Designing a minibinder against a DUF3828 protein

The target is a DUF3828 domain-containing protein from Alphaproteobacteria, possibly one domain of a longer chain. The site is mostly loops, combining exposed backbone, a hydrophobic patch of tryptophan and valines, and many acidic side chains. All structures and binding effects described here are computed predictions, not measurements.

Target sequence: MRTLPLALAFSLISTFAAAADVTDPVKEVMKITEDNWNTSDSEWKYIFDADPLSRLFSKKFRGAYAEAAKHPAYDTENNQPGDPFGYDVITSSQDGCPLKDIKTTSAPGANGMTDITVTFKMWTCVEEAEVKDSINELHFDIIQEGGKPVIDDIHRVADGERDSVIEEMQSIAKGE

Starting binder sequence: RRRFFNEKIEEALKKFFKDNDELFEKILELGERGFVLKALEIIREYPGYEKEKREFLIAVKEGR

Predicted complex (target, then binder):
């Protein structure tokens, strides 16, 4: 009846080992994307399907997606909501080579957010050297919701400029 | 409009393919839909315009 105090000390050590990694939602998005582009099969997985959308993305992102999905890029059965983009958001493309050299790094971001940078190559099967070696770069804004790291926005870098997937969804929702 | 192609890629296409309206519109549509490999295939098959083709490739690299 006096053994509980010693067990609590070891329990605290175990609790630290279980902490969620802030890169986890980004790693899952990139794994889904890599499998889609590098593995040929009939099971294309959509990062904005209900399950990954609810698990990996913030309330803000999910809300913006729901409004944009009312304006699908292609016709849907019975005018139902559907994919507002019509392309792979991560690669900014509908065609490309297998993904190569996926690298993920984290840094502190603005307002207590974490900035996760991902780089990869997607044109390595192209013969033109100007395109073959180009690097795709994305930044993921990570916040904590209920103690869980989630994606709050995605920024794609083009010619030194960053966009915002939230802003694109808002533009789609307005019919712009 | 501008979902895939940024303004720099579109400007490069306008600068280059204005005298080839059918080619310009086809390449622009493919790029706007995110079919970059298909667009490159079409560009490779057209004879001439080597300077303009290189400007397009640079714009694709810089626009991504």
């Amino acid at each position: 009846m006096r053994t509980l105090p010693l067990a609590l000390a070891f329990s605290l050590i175990s609790t630290f080992a279980a902490a969620a990694d802030v890169t986890d939602p980004v790693k899952e998005v990139m794994k889904i994307t890599e499998d889609n582009w590098n593995t040929s099969d009939s099971e294309w997985k959509y990062i904005f399907d209900a399950d990954p959308l609810s698990r990996l993305f913030s309330k803000k992102f999910r809300g913006a997606y729901a409004e944009a999905a009312k304006h699908p890029a292609y016709d849907t059965e019975n005018n139902q909501p559907g994919d507002p983009f019509g392309y792979d958001v991560i690669t900014s493309s509908q065609d490309g080579c297998p993904l190569k050299d996926i690298k993920t790094t984290s840094a502190p971001g603005a307002n207590g957010m974490t900035d996760i940078t991902v780089t990869f190559k997607m044109w390595t099967c192209v013969e033109e050297a100007e395109v073959k070696d180009s690097i795709n770069e994305l930044h993921f804004d990570i916040i904590q919701e209920g103690g869980k790291p989630v994606i709050d926005d995605i920024h794609r870098v083009a010619d030194g400029e960053r966009d915002s997937v939230i802003e694109e969804m808002q533009s789609i929702a307005k019919g712009e | 409009r501008r979902r895939f192609f940024n303004e720099k890629i579109e400007e490069a296409l306008k600068k280059f393919f204005k005298d080839n309206d059918e080619l310009f519109e086809k390449i622009l549509e493919l790029g706007e839909r995110g079919f970059v490999l298909k667009a490159l295939e079409i560009i490779r098959e057209y004879p001439g315009y080597e300077k303009e083709k290189r400007e397009f490739l640079i714009a694709v690299k810089e626009g991504r």

The binder has 64 residues, so every higher number below belongs to the target. At the start, the backbone of binder residues 33 to 38 hydrogen-bonds to target Gln94 and Asp95, while Val36 and Leu37, which open helix 3, rest on Trp123. Helix 4 lies along Glu128, Glu130 and Val131. Each variant is built from and compared with the reference, the best design so far.

The first variant combines R33K and L37F. Binder Arg33 makes a backbone hydrogen bond to Gln94, and Leu37 makes one to Asp95 while packing against Asp95, Gly96 and Trp123. The variant scores below the starting design and has no reliable pose. A rigid ring may crowd the leucine's niche, though either mutation could be responsible.

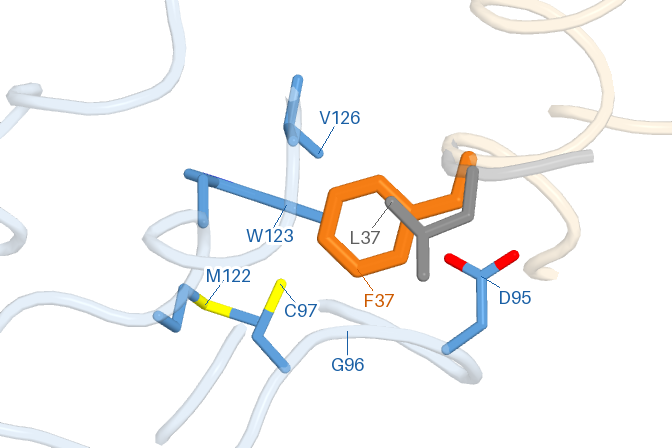
L37F near target Asp95, Gly96 and Trp123, with the variant laid onto the earlier pose; the old side chain is gray, the new one orange and the target's residues blue. Here and below, any dashes link polar atoms that lie close in one sampled model; the text counts only contacts that most of the models share.

Next come K38Q and K61M. Binder Lys38 bonds to Asp95 through its backbone, and Lys61 lies against Glu130. The pair is predicted to stabilize the complex and becomes the reference. Gln38 keeps the backbone bond, while Met61 settles against Trp123, Val131 and Ser134. Methionine's flexible, nonpolar chain plausibly suits this patch, but the mutations are not tested apart, and other contacts shift too.

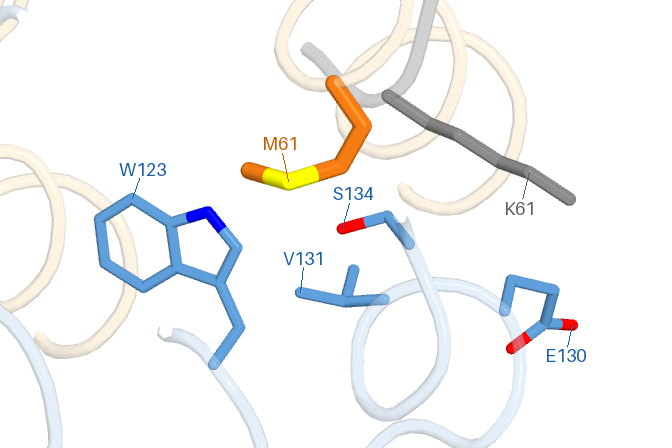
K61M with target Trp123, Glu130, Val131 and Ser134.

R54K changes a helix 4 arginine that packs against Glu130 and forms a salt bridge with it. This variant is predicted to bind better and is carried forward. Lys54 keeps the packing without the bridge, and binder Arg2 loses a bridge to Asp163, so the contacts do not explain the gain.

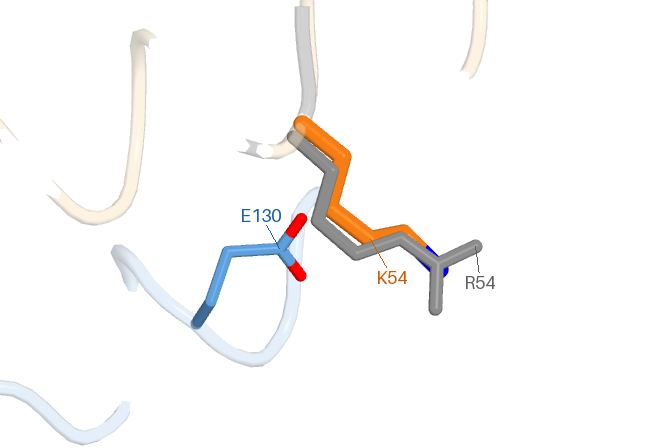
R54K beside target Glu130.

R2G removes a side chain that now only grazes Tyr87 and Glu168. Predicted binding is far worse, and the model cannot place the binder with confidence. Such faint contacts hardly account for this, although lost positive charge near an acidic surface may matter.

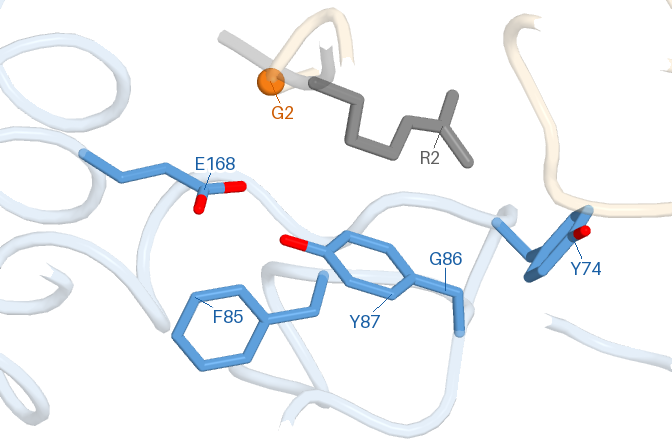
R2G with nearby target residues, including Tyr87 and Glu168.

R2I changes the same arginine, together with V36H at a valine that packs on Trp123 and bonds to Asp95 through its backbone. The result is expected to be a weaker binder. Ile2 touches Tyr87, and His36 adds hydrogen bonds to Ser92 and Ser93, but binder Phe4 loses its packing on Tyr87 and Ser92, and Met61 leaves Ser134. The new bonds may not repay those losses.

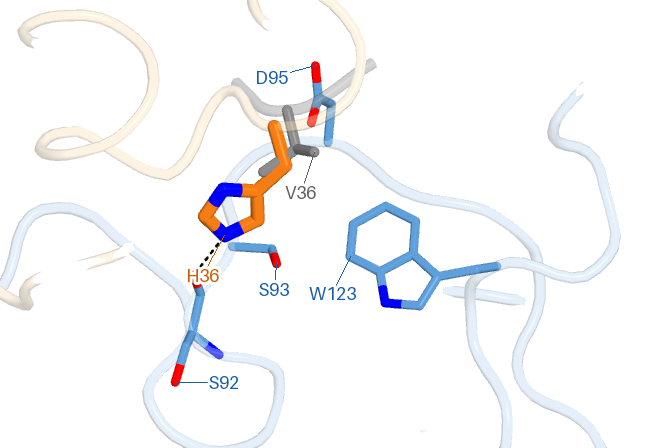
V36H among target Ser92, Ser93, Asp95 and Trp123.

E52Y replaces a helix 4 glutamate with no steady target contact. It is predicted to destabilize the complex greatly. Tyr52 makes no lasting contact either, yet Phe4 again loses its packing and binder Asn6 its hydrogen bond to Asp159, suggesting an indirect effect on the binder's shape.

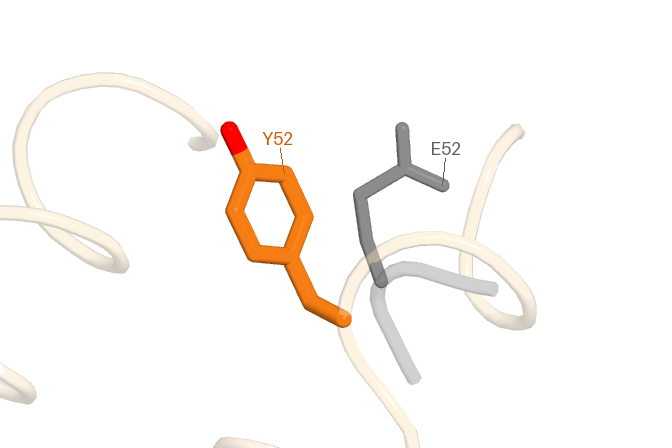
E52Y, with no target residue close enough to draw.

F4R alters the phenylalanine lying on Tyr87 and Ser92, while M61K reverts the methionine on Trp123, Val131 and Ser134. Together they score far below the reference. Arg4 bonds to the Ser92 backbone without the old packing, and Lys61 returns to Glu130. Trading two nonpolar contacts for charged side chains probably costs more than the target's acidity gives back.

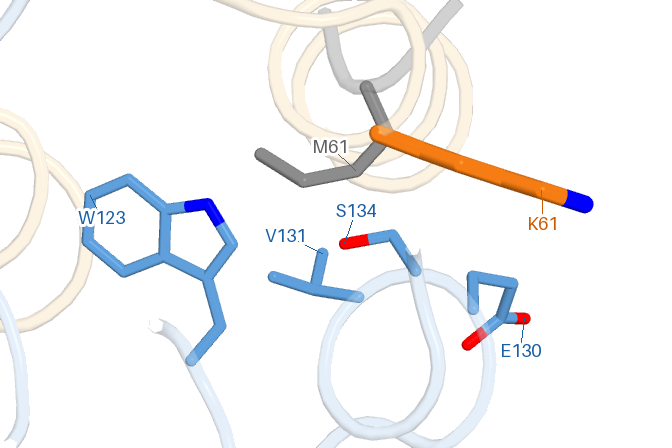
M61K with target Trp123, Glu130, Val131 and Ser134.

In the variant with R1Y and I58H, binder Arg1 starts out brushing Ser171, Ile172 and Glu176, and Ile58 rests on Glu130. Affinity is expected to drop sharply, and no dependable pose emerges. Histidine may pack less well than isoleucine, but the terminal mutation could also contribute.

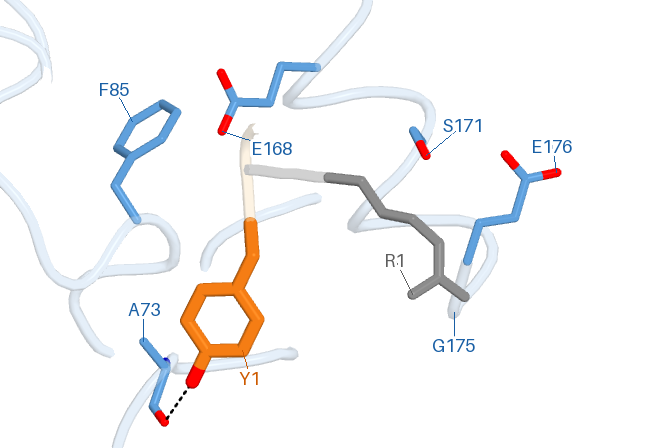
R1Y near target residues including Ser171 and Glu176.

R2Y and R44Y replace two binder arginines, one skimming Tyr87 and Glu168, the other in a salt bridge with Glu128. This design is predicted to bind much worse, and its placement is uncertain. Tyrosine cannot form that bridge, and losing two positive charges probably weakens attraction to the site.

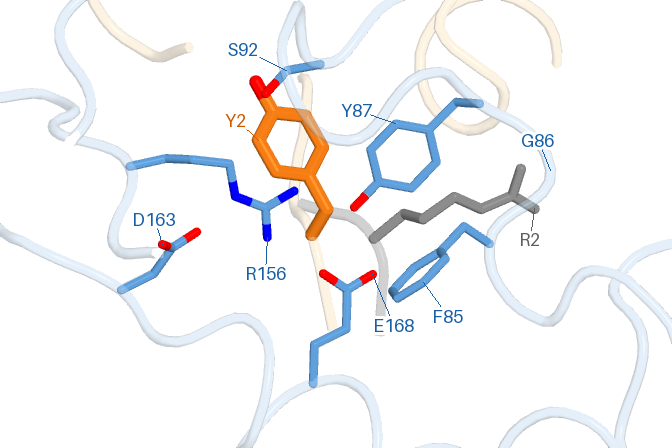
R2Y with surrounding target residues, including Tyr87, Asp163 and Glu168.

L37F, at the leucine against Asp95, Gly96 and Trp123, now comes with E62P. Binder Glu62 makes a backbone-to-backbone hydrogen bond with Asp159, despite their like charges. The variant scores far below the reference, without a trustworthy pose. Proline lacks an amide hydrogen and distorts helices, which could compound any crowding at position 37.

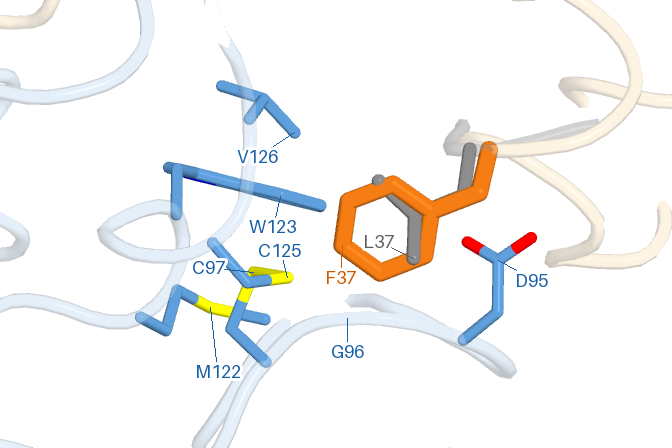
L37F laid onto the earlier pose, near target Asp95, Gly96 and Trp123.

P47K changes a loop proline that has no lasting contact with the target. It is expected to enhance affinity and becomes the reference. Lys47 stays off the interface, while Arg2 regains its bridge to Asp163 and binder Arg64 loses a bond to the Thr91 backbone. Added positive charge or a freer loop might help.

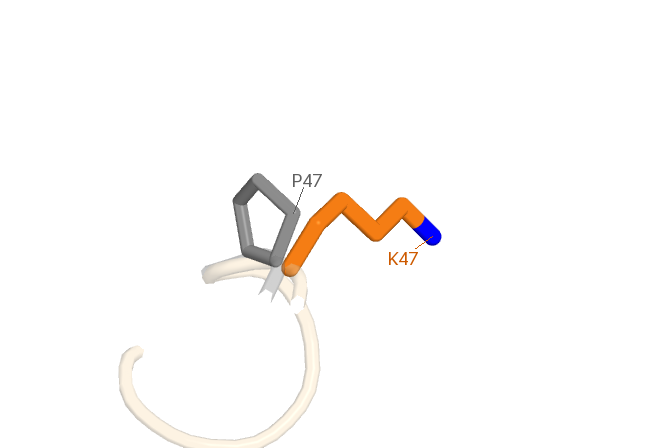
P47K, with no target residue within drawing range.

L28Y affects a helix 2 leucine, also clear of the target. The prediction is a far weaker binder. Tyr28 gains no contact, while Asn6 loses its bond to Asp159 and Arg64 one to Ser93. The larger ring may disturb the binder's own packing.

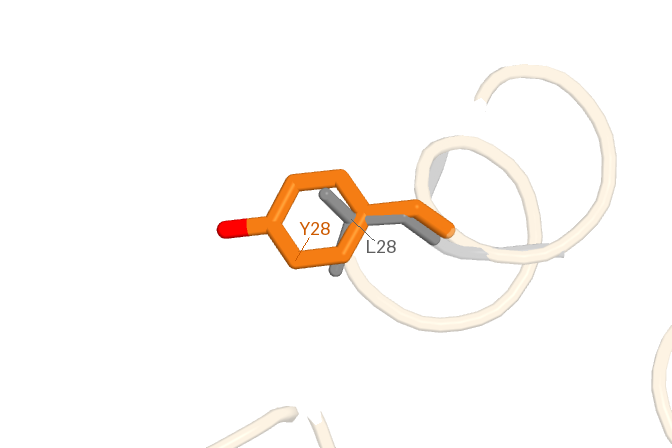
L28Y, with no target residue nearby.

R3H replaces an arginine that at this stage holds no steady contact. It scores about level with the reference, which stays. His3 is similarly unengaged, and binder Leu40 picks up packing on Glu128 with no apparent benefit.

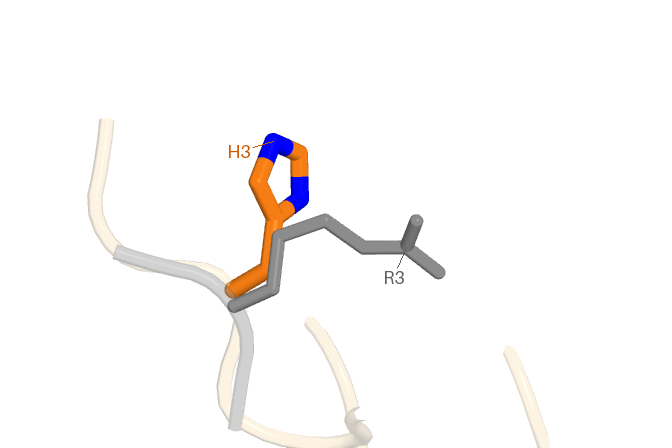
R3H, with no target residue close enough to show.

R2G is now paired with G31L. In the current reference, Arg2 hydrogen-bonds to Ser92, bridges to Asp163 and packs against the like-charged Arg156, while binder Gly31 has no steady contact. The pair is predicted to bind better, and both mutations are kept. Neither new residue holds on to the target, but Arg3 now packs against Glu168 and forms a salt bridge with it. Arg3 may compensate for its neighbor, and leucine may steady helix 2. Since R2G alone fared badly in an earlier background, its effect seems to depend on context.

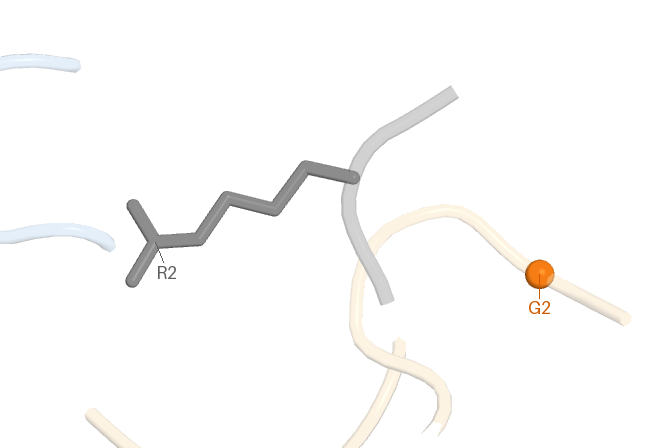
R2G, with the old binder laid onto the new pose and no target residue close enough to draw.

L37Y and E62Y change the leucine on Asp95, Gly96 and Trp123 and the glutamate whose backbone bonds to Asp159. They are expected to reduce affinity greatly. Both backbone bonds survive, and Tyr62 touches Ser134, but Tyr37 trades Gly96 for Cys125 and Val126, and Asn6 releases Asp159. The rings may be too bulky for the original fit.

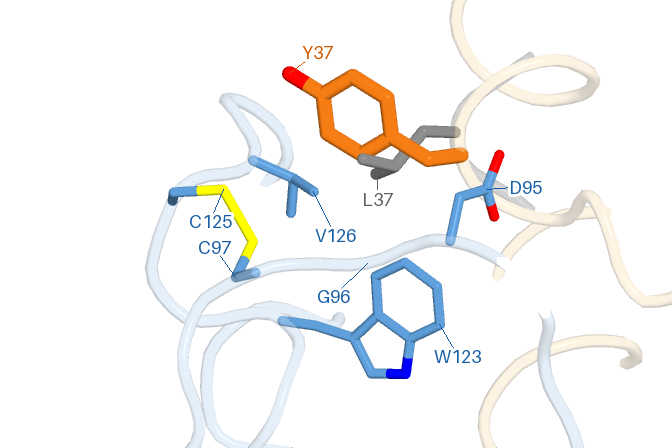
L37Y among target Asp95, Gly96, Trp123, Cys125 and Val126.

I27A shortens a helix 2 side chain with no steady target contact. It scores below the reference. Ala27 is equally detached, and Arg3 stops packing on Glu168. Poorer support within the binder is a possible cause.

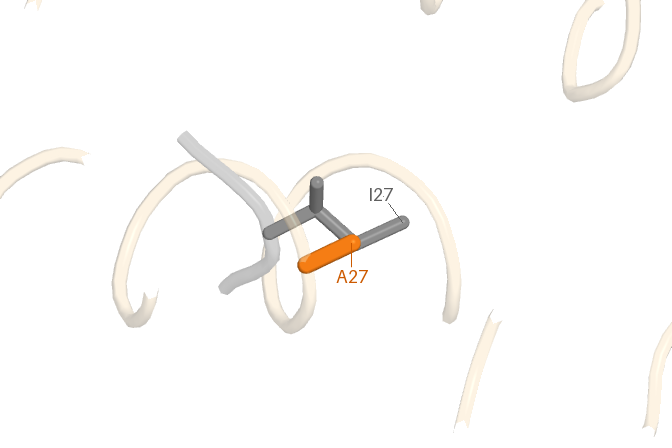
I27A, with no target residue in range.

L57V trims the helix 4 leucine resting on Glu128 and Val131. Predicted binding is much worse. Val57 keeps both partners and Arg44 gains a bridge to Glu127, but Met61 loses Ser134. Shorter and branched close to the backbone, valine probably fills the space less well and is less favorable in a helix.

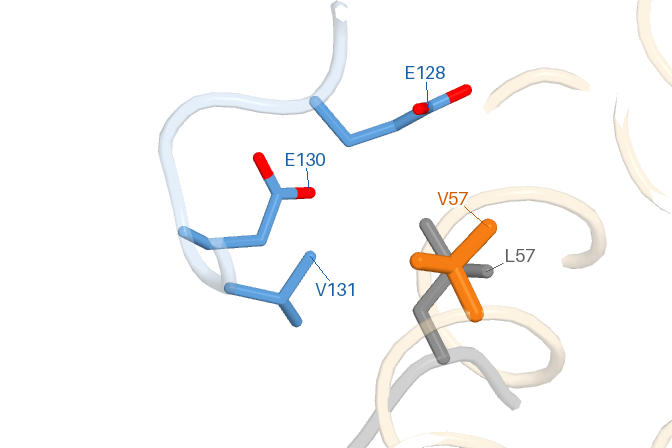
L57V beside target Glu128, Glu130 and Val131.

N6S changes the asparagine bonded to Asp159, and F16Y a helix 1 phenylalanine away from the interface. The combination is predicted to destabilize the complex. Neither replacement engages the target, and Arg3 loses its bridge to Glu168. Serine may be too short to reach Asp159, though Tyr16 could also matter.

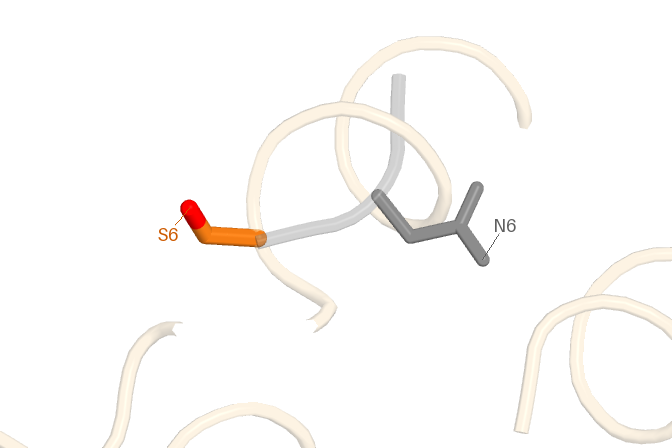
N6S, with the old binder laid onto the new pose and no target residue near enough to show.

L23E puts a charge on helix 2, replacing a leucine with no steady target contact. Expected affinity is essentially unchanged, so the reference stays. Glu23 remains off the interface, and Arg3 loses its packing on Glu168 at no evident cost.

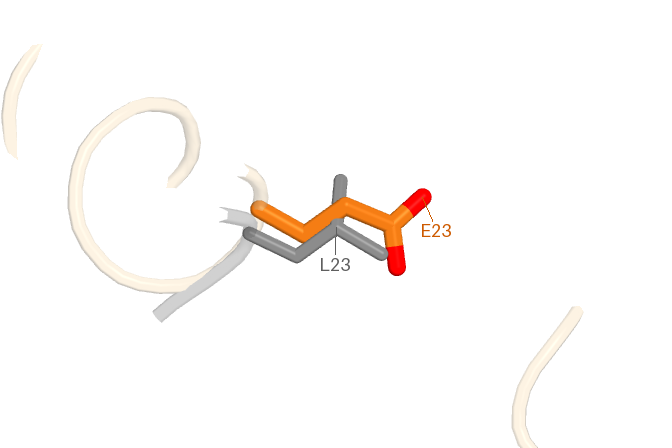
L23E, with no target residue close by.

The best design overall carries R2G, G31L, K38Q, P47K, R54K and K61M. It scores far above the start, and its interface is predicted with confidence.

Final binder sequence: RGRFFNEKIEEALKKFFKDNDELFEKILELLERGFVLQALEIIREYKGYEKEKKEFLIAVMEGR

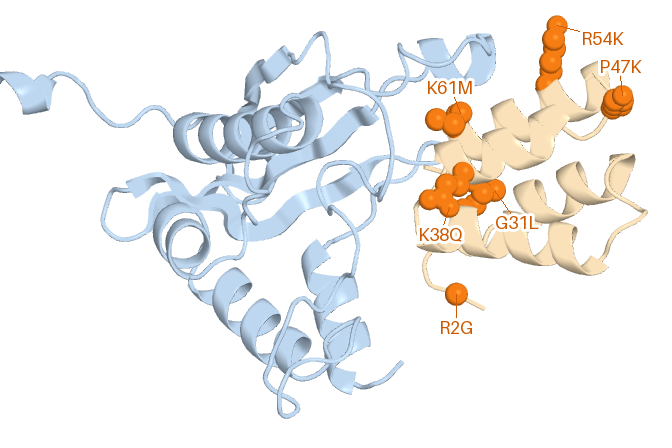
The final complex, with the target pale blue, the binder pale orange and side chains that differ from the start as orange spheres.

For this target, the predictions favor a binder whose backbone at positions 33 to 38 grips Gln94 and Asp95, with medium-sized nonpolar side chains covering Trp123, Val126 and Val131: Val36, Leu37, Leu40, Leu57 and Met61. Around this center, they favor an aromatic Phe4 on Tyr87, Asn6 and the Glu62 backbone bonding to Asp159, Lys54 and Ile58 along Glu130, and arginines at 3 and 44 facing Glu168 and Glu128.

The predictions argue against valine at 57, tyrosine at 28 or 52 and alanine at 27, even though the last three positions lie off the interface. Rings at 37, proline at 62 and positive charges at 4 and 61 also look unfavorable, but that evidence comes only from paired mutations. An extra salt bridge or hydrogen bond is no guarantee of better predicted binding, especially when existing packing is lost.